# Redesigning a minibinder against an EVE domain

The binder covers a patch of a bacterial EVE domain-containing protein where a helix is flanked by loops. The helix presents a tyrosine, polar amides and arginines, and the loops add more arginine and lysine, making the surface positively charged. The binder has 70 residues, arranged as two helices joined by a loop.

Target sequence: MAKYWLIKSEPDVYSIDDLQKDKKTFWDGVRNYQARNFMRDEMKKGDQVIFYHSNTEPPGAVGICEVVKEGYPDFTAFDPDDKHYDPKSKEDNPTWIMVDVKFVKKFNNPVSIPEIKENPKLKNMKLVQRGNRLSVMPVTKTEFDEIVKMGK

Starting binder sequence: QEMYERMAKMLEEMIIIAEQMQQMIEDAGQTPENEKKIDALDKFIQILQKMIQIVDEMEEEAKKAEAANQ

Backbone model:
Amino acid sequence: MAKYWLIKSEPDVYSIDDLQKDKKTFWDGVRNYQARNFMRDEMKKGDQVIFYHSNTEPPGAVGICEVVKEGYPDFTAFDPDDKHYDPKSKEDNPTWIMVDVKFVKKFNNPVSIPEIKENPKLKNMKLVQRGNRLSVMPVTKTEFDEIVKMGK
Amino acid sequence: QEMYERMAKMLEEMIIIAEQMQQMIEDAGQTPENEKKIDALDKFIQILQKMIQIVDEMEEEAKKAEAANQ
Repeated sequence: MAKYWLIKSEPDVYSIDDLQKDKKTFWDGVRNYQARNFMRDEMKKGDQVIFYHSNTEPPGAVGICEVVKEGYPDFTAFDPDDKHYDPKSKEDNPTWIMVDVKFVKKFNNPVSIPEIKENPKLKNMKLVQRGNRLSVMPVTKTEFDEIVKMGK
Repeated sequence: QEMYERMAKMLEEMIIIAEQMQQMIEDAGQTPENEKKIDALDKFIQILQKMIQIVDEMEEEAKKAEAANQ
């Protein structure tokens, strides 16, 4: 049974339009152990993912992507010139994991964070939960379907 | 109302500490035993996140009860 996820990206770094142009990308730079464990242990090929623009005005869900390669070592952790470099992560025992995602859809109507907070079906999303620091998180099928409906 | 906020803040701080512990364990060495400890702390963090959700639900319920009396 397919699971549903949400990933965050700053549009100045990598936007839904960039993903649409590239068609697919590796999802590097995740440095939280909980988010890593989702990618390592739970995300599967074919899983549907909300693409969320963070650190912008307004933040919101802007599209959908799909997992096309399951968890594998995040090679940017090994490159000293990469902003995601981690000198403690080693190639023979890598700390950090990434997946690949492909573009599925850009929403006609971006779903802003205030709209998410106002929707009773979405008020319990991890995205809006107090203290949530995750850039990769699970969402329920009901939450996913509602976001897609709102975004069209 | 103030009590629910204090409880949520305590739980948020516990999550931060648990994440710091995960980093300290990784810094001590990349071993299968240490990875198990990191995964155990991840499960602990997930429990704390659920506890925050419960606190928020209790606060919302208290606000509904207060509004109904007005």

All structures, and the effect of every substitution on binding, are computed rather than measured. Each variant is made from the working design, the best sequence so far, and compared with it. Substitutions are always in the binder.

## Glu35 to Pro

Glu35, early in the second helix, forms salt bridges with the target's Arg36 and Arg40. Proline here is predicted to impair binding. The complex cannot be modelled with confidence, so its contacts are unknown. Proline removes the charge and may also distort the helix.

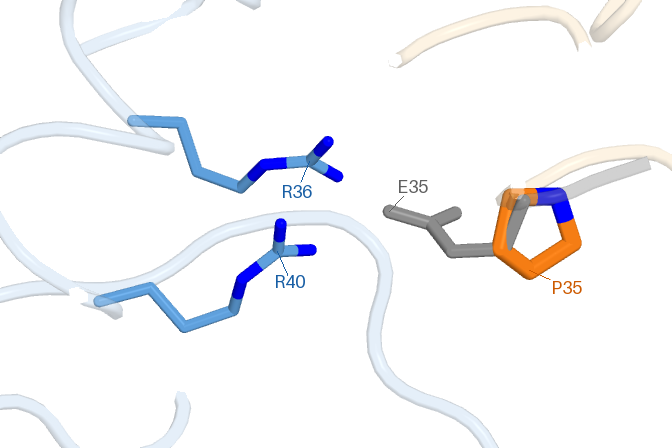
Glu35 to Pro, with the old side chain in gray, the new one in orange, and target residues Arg36 and Arg40 in blue. The close-ups each come from a single predicted structure, whose polar contacts are dashed; only those that persist from model to model count as bonds in the text.

## Glu5 to Gln

Near the start of the first helix, Glu5 pairs with the target's Arg130. Glutamine, similar in size but neutral, leaves predicted binding about the same. It only grazes the arginine, which suggests that this salt bridge is dispensable, perhaps because the binder's Asp56 and Glu59 also offer it negative charge.

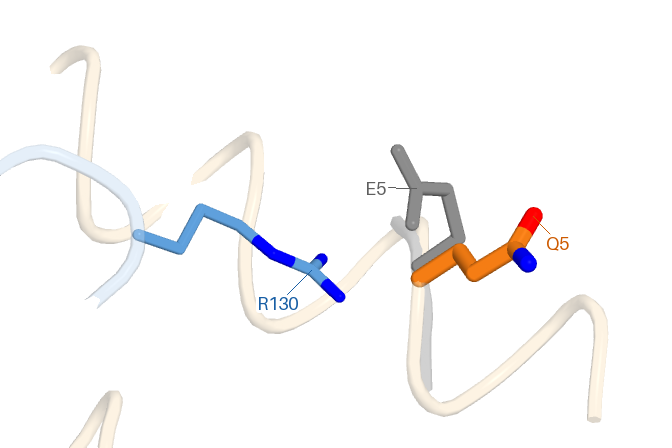
Glu5 to Gln beside the target's Arg130.

## Asp56 to Glu

Asp56 forms a salt bridge with target Arg130 from the second helix. Lengthening it to glutamate has little predicted effect on binding. Glu56 hardly contacts the arginine, but binder Glu12 gains a salt bridge to it, possibly compensating.

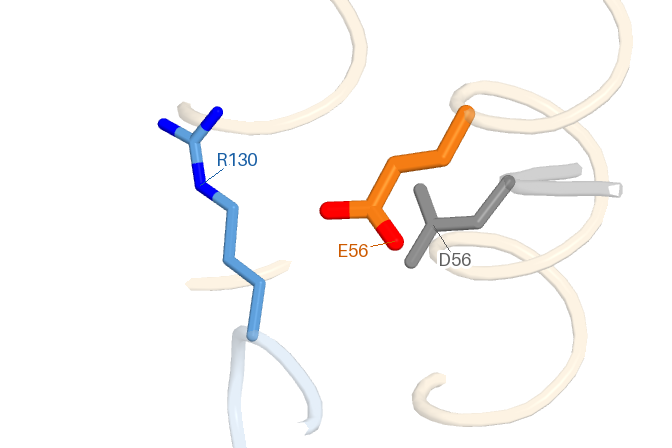
Asp56 to Glu, shown with the target's Arg130.

## Glu35 to Met

Methionine puts a neutral, flexible side chain where Glu35 pairs with the target's Arg36 and Arg40. The substitution is predicted to impair binding, and no reliable arrangement of the complex emerges. Because methionine suits helices, the lost charge is the simplest explanation covering both this variant and the proline.

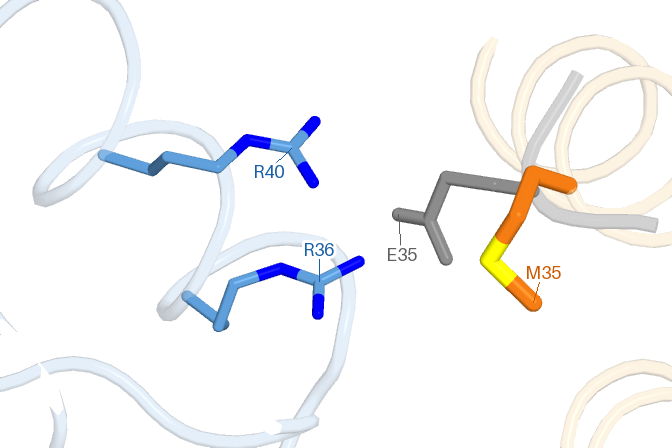
Glu35 to Met with target residues Arg36 and Arg40.

## Ile52 to Ala

Ile52, in the second helix, rests against the target's Arg130. Trimming it to alanine is predicted to impair binding. The binder's placement becomes uncertain, leaving no new contacts to interpret. Arginine has a hydrocarbon stem as well as a charged tip, and alanine may be too small to cover it.

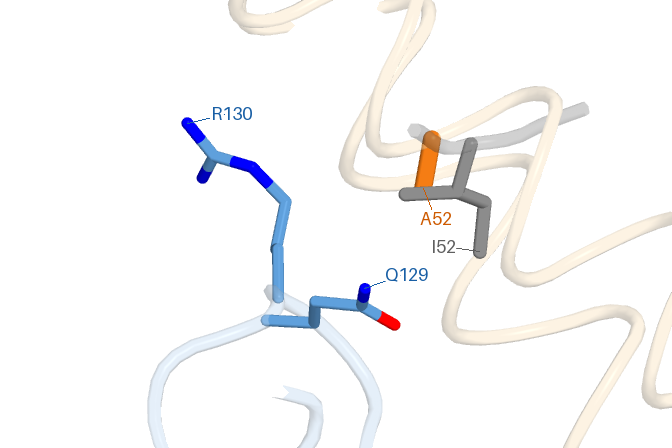
Ile52 to Ala with the target's Gln129 and Arg130.

## Gln30 to His

In the binder's loop, Gln30 hydrogen bonds to the target's Thr95 and to the backbone of its Lys88 and Asn93. Histidine is predicted to improve binding greatly, and this variant replaces the starting sequence as the working design.

His30 keeps a hydrogen bond from its own backbone to Asn93, lies against target Asn93, Pro94 and Thr95, and hydrogen bonds to the Pro94 backbone. Binder Glu26 also settles against Thr95. The flat, polar ring probably suits this target loop by combining packing with hydrogen bonding.

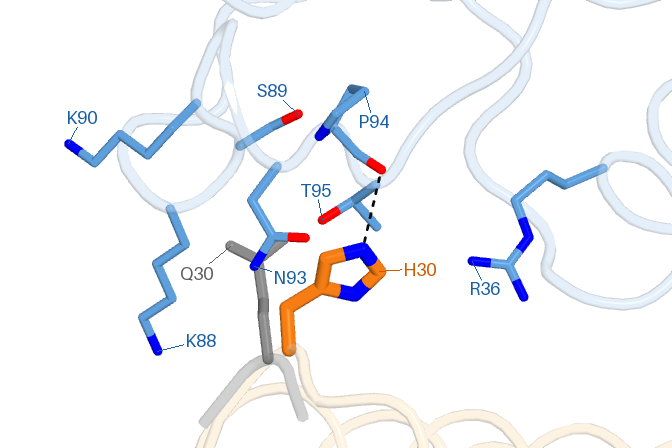
Gln30 to His among target residues including Lys88, Asn93, Pro94 and Thr95.

## Ile45 to Lys

Ile45, in the second helix, makes only glancing contact with the target's Gln34. Lysine is predicted to impair binding severely. It merely brushes target Asn32 and Gln34, while distant contacts disappear, including binder Ala8 with Arg130 and binder His30 with Pro94. The local contacts do not explain so large an effect. The basic surface may repel the added positive charge, or isoleucine may help hold the binder's helices together.

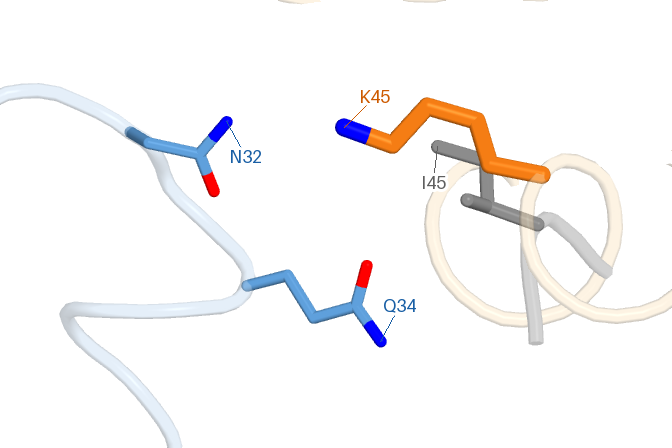
Ile45 to Lys near the target's Asn32 and Gln34.

## Glu19 to Asp

Glu19, in the first helix, forms a salt bridge with the target's Arg133. Shortening it to aspartate is predicted to impair binding. The bridge survives, but the backbone of binder Gln49 loses its hydrogen bond to target Gln129. The binder may have to shift for the shorter acid to reach its partner.

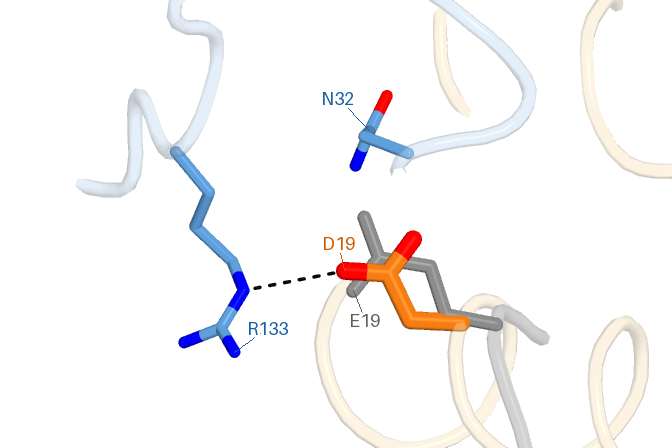
Glu19 to Asp with target residues Asn32 and Arg133.

## Asp39 to Asn

From the second helix, Asp39 forms salt bridges with the target's Arg36 and Arg40 and a hydrogen bond with its Asn37. The neutral counterpart, asparagine, is predicted to impair binding. It keeps the hydrogen bond but loses the bridges. With shape nearly unchanged, charge is the likely cause, although contacts elsewhere also shift.

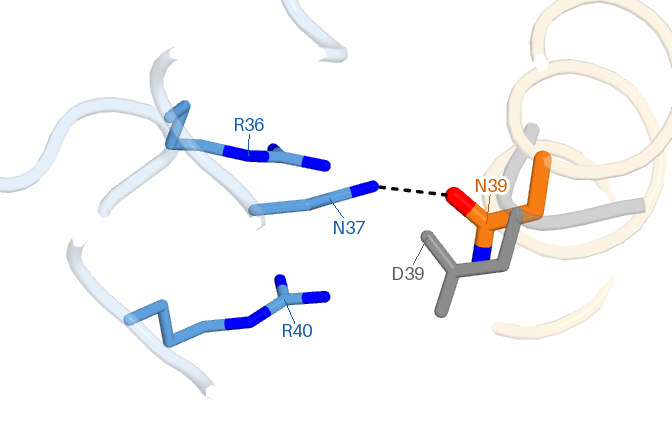
Asp39 to Asn with the target's Arg36, Asn37 and Arg40.

## Gln22 to Tyr

Gln22, in the first helix, lies against the target's Tyr33. Placing a tyrosine here is predicted to impair binding. The new ring still meets Tyr33, while binder Glu26 gains a hydrogen bond to that residue and stops packing against target Thr95. Binder Gln49 loses its bond to target Gln129. The extra bulk may disturb the surrounding fit.

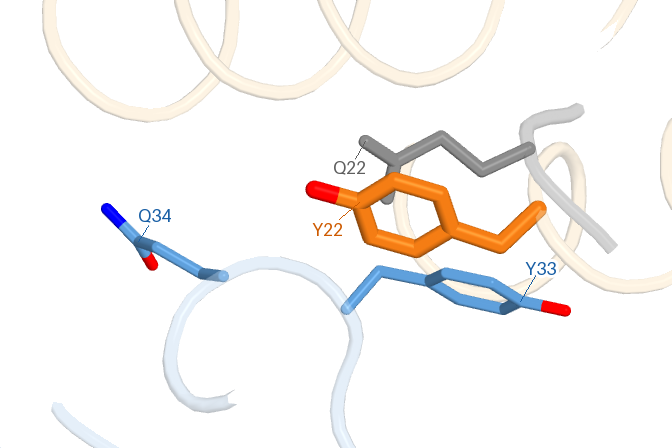
Gln22 to Tyr beside target residues Tyr33 and Gln34.

## His30 to Asn

Asparagine replaces the loop histidine that covers the target's Asn93, Pro94 and Thr95. Predicted binding is essentially unchanged, so His30 stays. Asn30 packs against Asn93 and hydrogen bonds to it and to the target's Lys88 backbone. A ring therefore seems unnecessary. What histidine and asparagine share, and the original glutamine lacks, is close packing with Asn93.

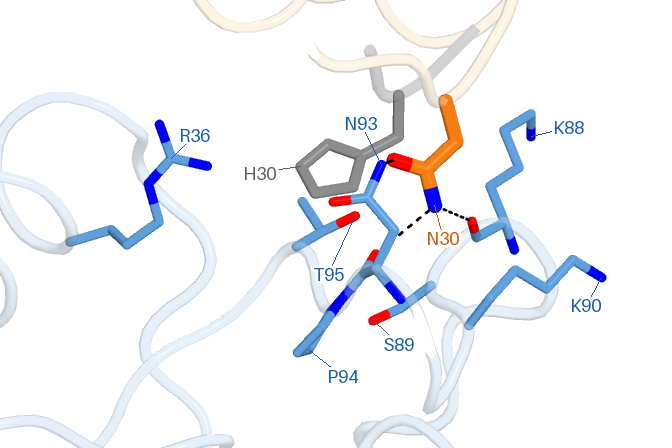
His30 to Asn with target residues including Lys88, Asn93, Pro94 and Thr95.

## Glu35 to Met alongside His30

Methionine again replaces the glutamate that bridges to target Arg36 and Arg40, now in a design carrying His30. It is predicted to impair binding severely. Met35 scarcely reaches Arg40, and His30 no longer packs against target Pro94. The altered loop apparently cannot make up for the missing acid.

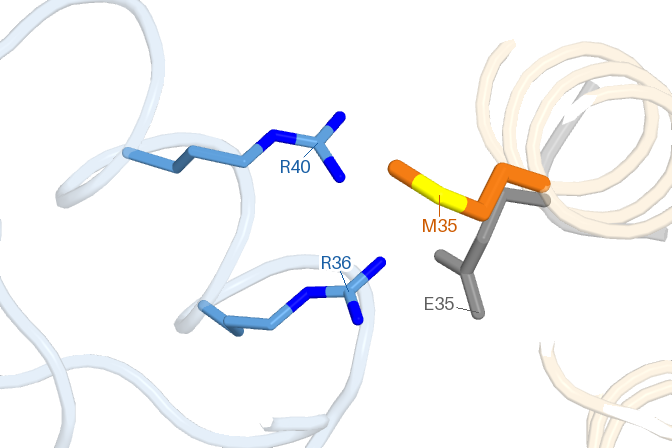
Glu35 to Met, drawn with the target's Arg36 and Arg40.

## Gln53 to Asn

Gln53, in the second helix, lightly contacts the target's Asn124 and Gln129. The shorter asparagine is predicted to impair binding. It retains only a faint contact with Gln129, and binder Gln49 trades its hydrogen bond with Gln129 for one with the target's Arg130 backbone. Reach may matter here, though such slight contacts are thin evidence.

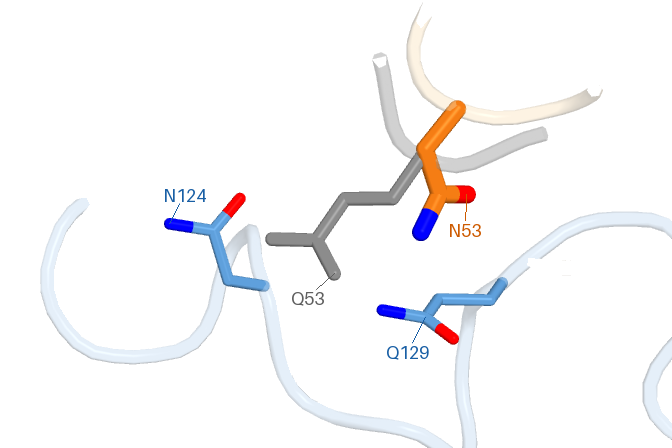
Gln53 to Asn near target residues Asn124 and Gln129.

## Glu26 to Gly

Late in the first helix, Glu26 rests against the target's Tyr33 and Thr95 and hydrogen bonds to the latter. Changing it to glycine is predicted to improve binding, and Gly26 joins His30 in the working design.

Glycine itself hardly meets Tyr33. However, binder Gln23 now packs against that ring and hydrogen bonds to the target's Arg31 backbone, while binder Glu19 bonds to target Gln34. Removing the side chain may let the helix settle into a better position.

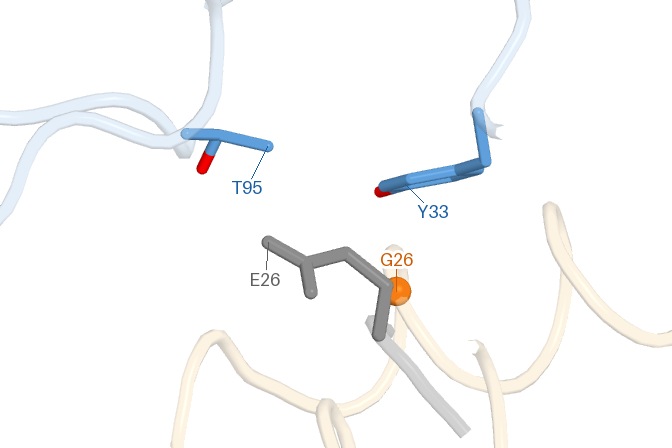
Glu26 to Gly with the target's Tyr33 and Thr95.

## Lys64 to Ala

Lys64, toward the end of the second helix, has no lasting contact with the target. Alanine makes no appreciable difference to predicted binding. It too stays clear of the target, suggesting that removing a positive charge this far away accomplishes little.

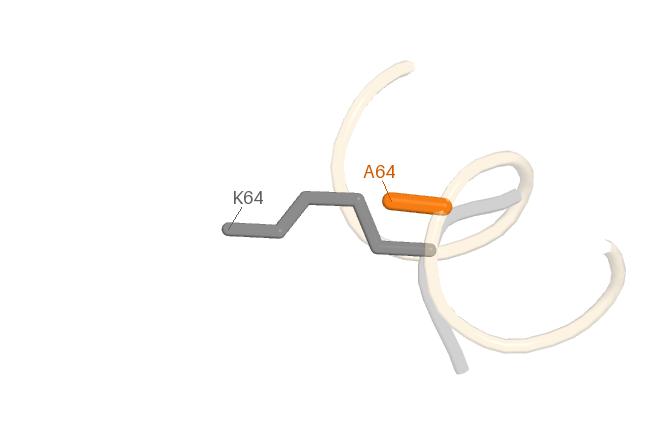
Lys64 to Ala, with no target residue close enough to draw.

## Asp56 to Lys

Lysine reverses the charge of Asp56, a salt-bridge partner of target Arg130. Binding is predicted to stay about level, and the aspartate is retained. Lys56 hydrogen bonds to the backbone of target Lys123 instead, while binder Asp42 loses its bond to target Asn37. As with glutamate here, the result suggests that the original bridge is replaceable.

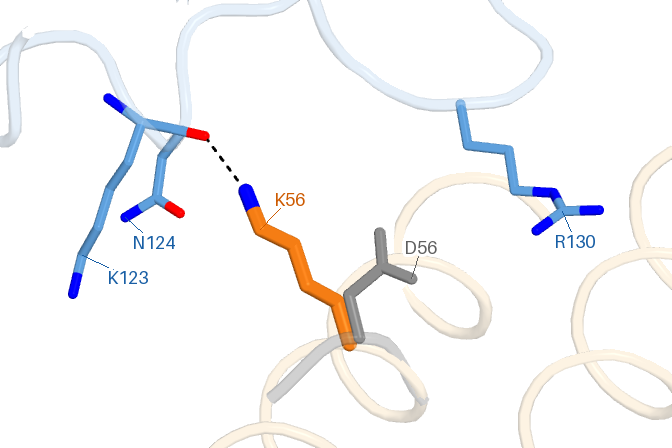
Asp56 to Lys with target residues Lys123, Asn124 and Arg130.

## Gln53 to Glu

In the current working design, Gln53 hydrogen bonds to the target's Asn124. Glutamate is predicted neither to improve nor to impair binding, and is not adopted. It only skims target Asn124 and Gln129. Given the asparagine result, length may count for more than charge at this position.

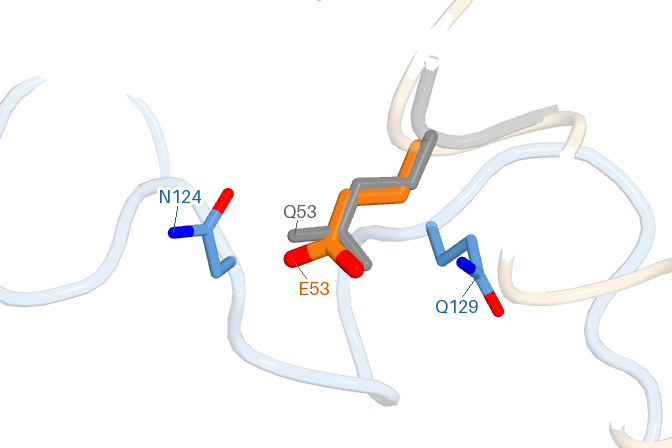
Gln53 to Glu beside the target's Asn124 and Gln129.

## Glu5 to Asp

Aspartate shortens Glu5, which pairs with target Arg130 from the first helix. Predicted binding holds steady, and Glu5 remains. Asp5 preserves the salt bridge, but since neutral glutamine is also tolerated, this position probably contributes little.

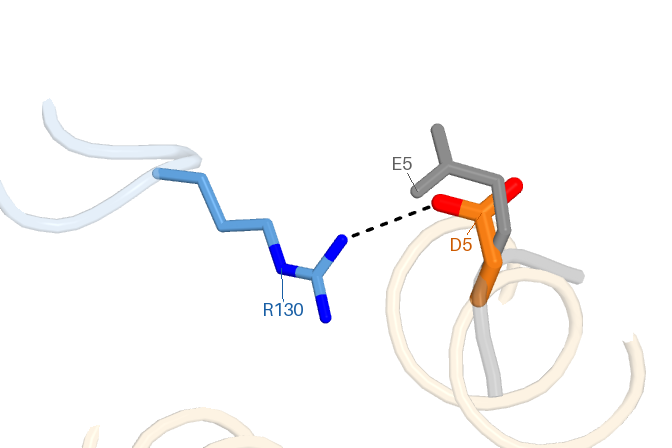
Glu5 to Asp with the target's Arg130.

## Asp42 to Asn

Asp42, in the second helix, sits against the target's Gln34 and hydrogen bonds to its Asn37. Asparagine is predicted to improve binding and enters the working design.

Asn42 keeps the Gln34 contact without the hydrogen bond, and binder Ile15 gains packing against target Gly131. Other shifts look unfavorable: binder Asp39 loses its bridge to target Arg40, and binder Asp27 approaches the like-charged target Asp86. The contacts offer no clear explanation. One possibility is that an amide costs less to withdraw from water than an acid with no positive partner.

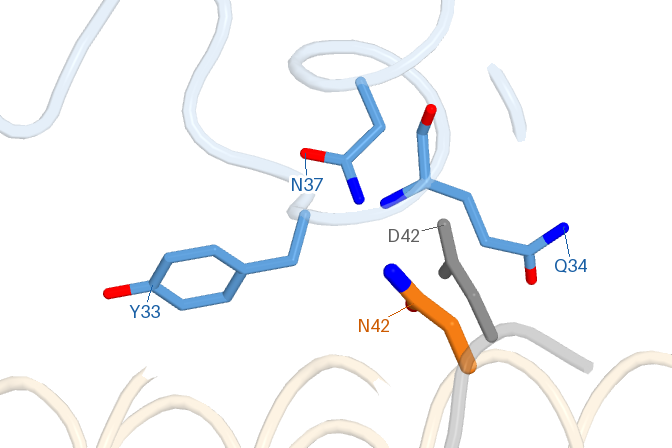
Asp42 to Asn with target residues Tyr33, Gln34 and Asn37.

## The design with Glu26 to Gly, Gln30 to His and Asp42 to Asn

The best design overall carries these three substitutions. Together they are predicted to improve binding greatly over the start, and the interface is modelled with confidence.

Final binder sequence: QEMYERMAKMLEEMIIIAEQMQQMIGDAGHTPENEKKIDALNKFIQILQKMIQIVDEMEEEAKKAEAANQ

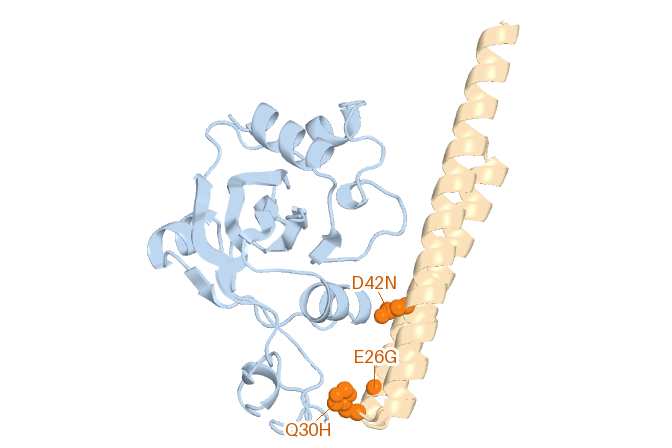
The whole final complex, with the target in pale blue, the binder in pale orange and the side chains that differ from the start as orange spheres.

## What this target wants from a binder

The predictions favor acids at binder positions 35 and 39, facing the target helix that bears Arg36 and Arg40. The case is strongest for Glu35, whose salt bridges persist in the final design. Opposite target Arg133, position 19 does better with glutamate than with aspartate. Yet a basic target does not reward acid everywhere: a neutral amide is favored at binder position 42, and the acids at 5 and 56 can each be replaced.

Fit appears to matter as well. The predictions favor histidine or asparagine at binder position 30, packing and hydrogen bonding at target Asn93. They also prefer glycine to glutamate at 26, and the larger nonpolar isoleucine to alanine at 52, against target Arg130.

The changes to avoid, all predicted to impair binding, are neutralizing binder positions 35 or 39, shortening the side chains at 19, 52 or 53, enlarging Gln22 to tyrosine, and replacing the nonpolar Ile45 with lysine.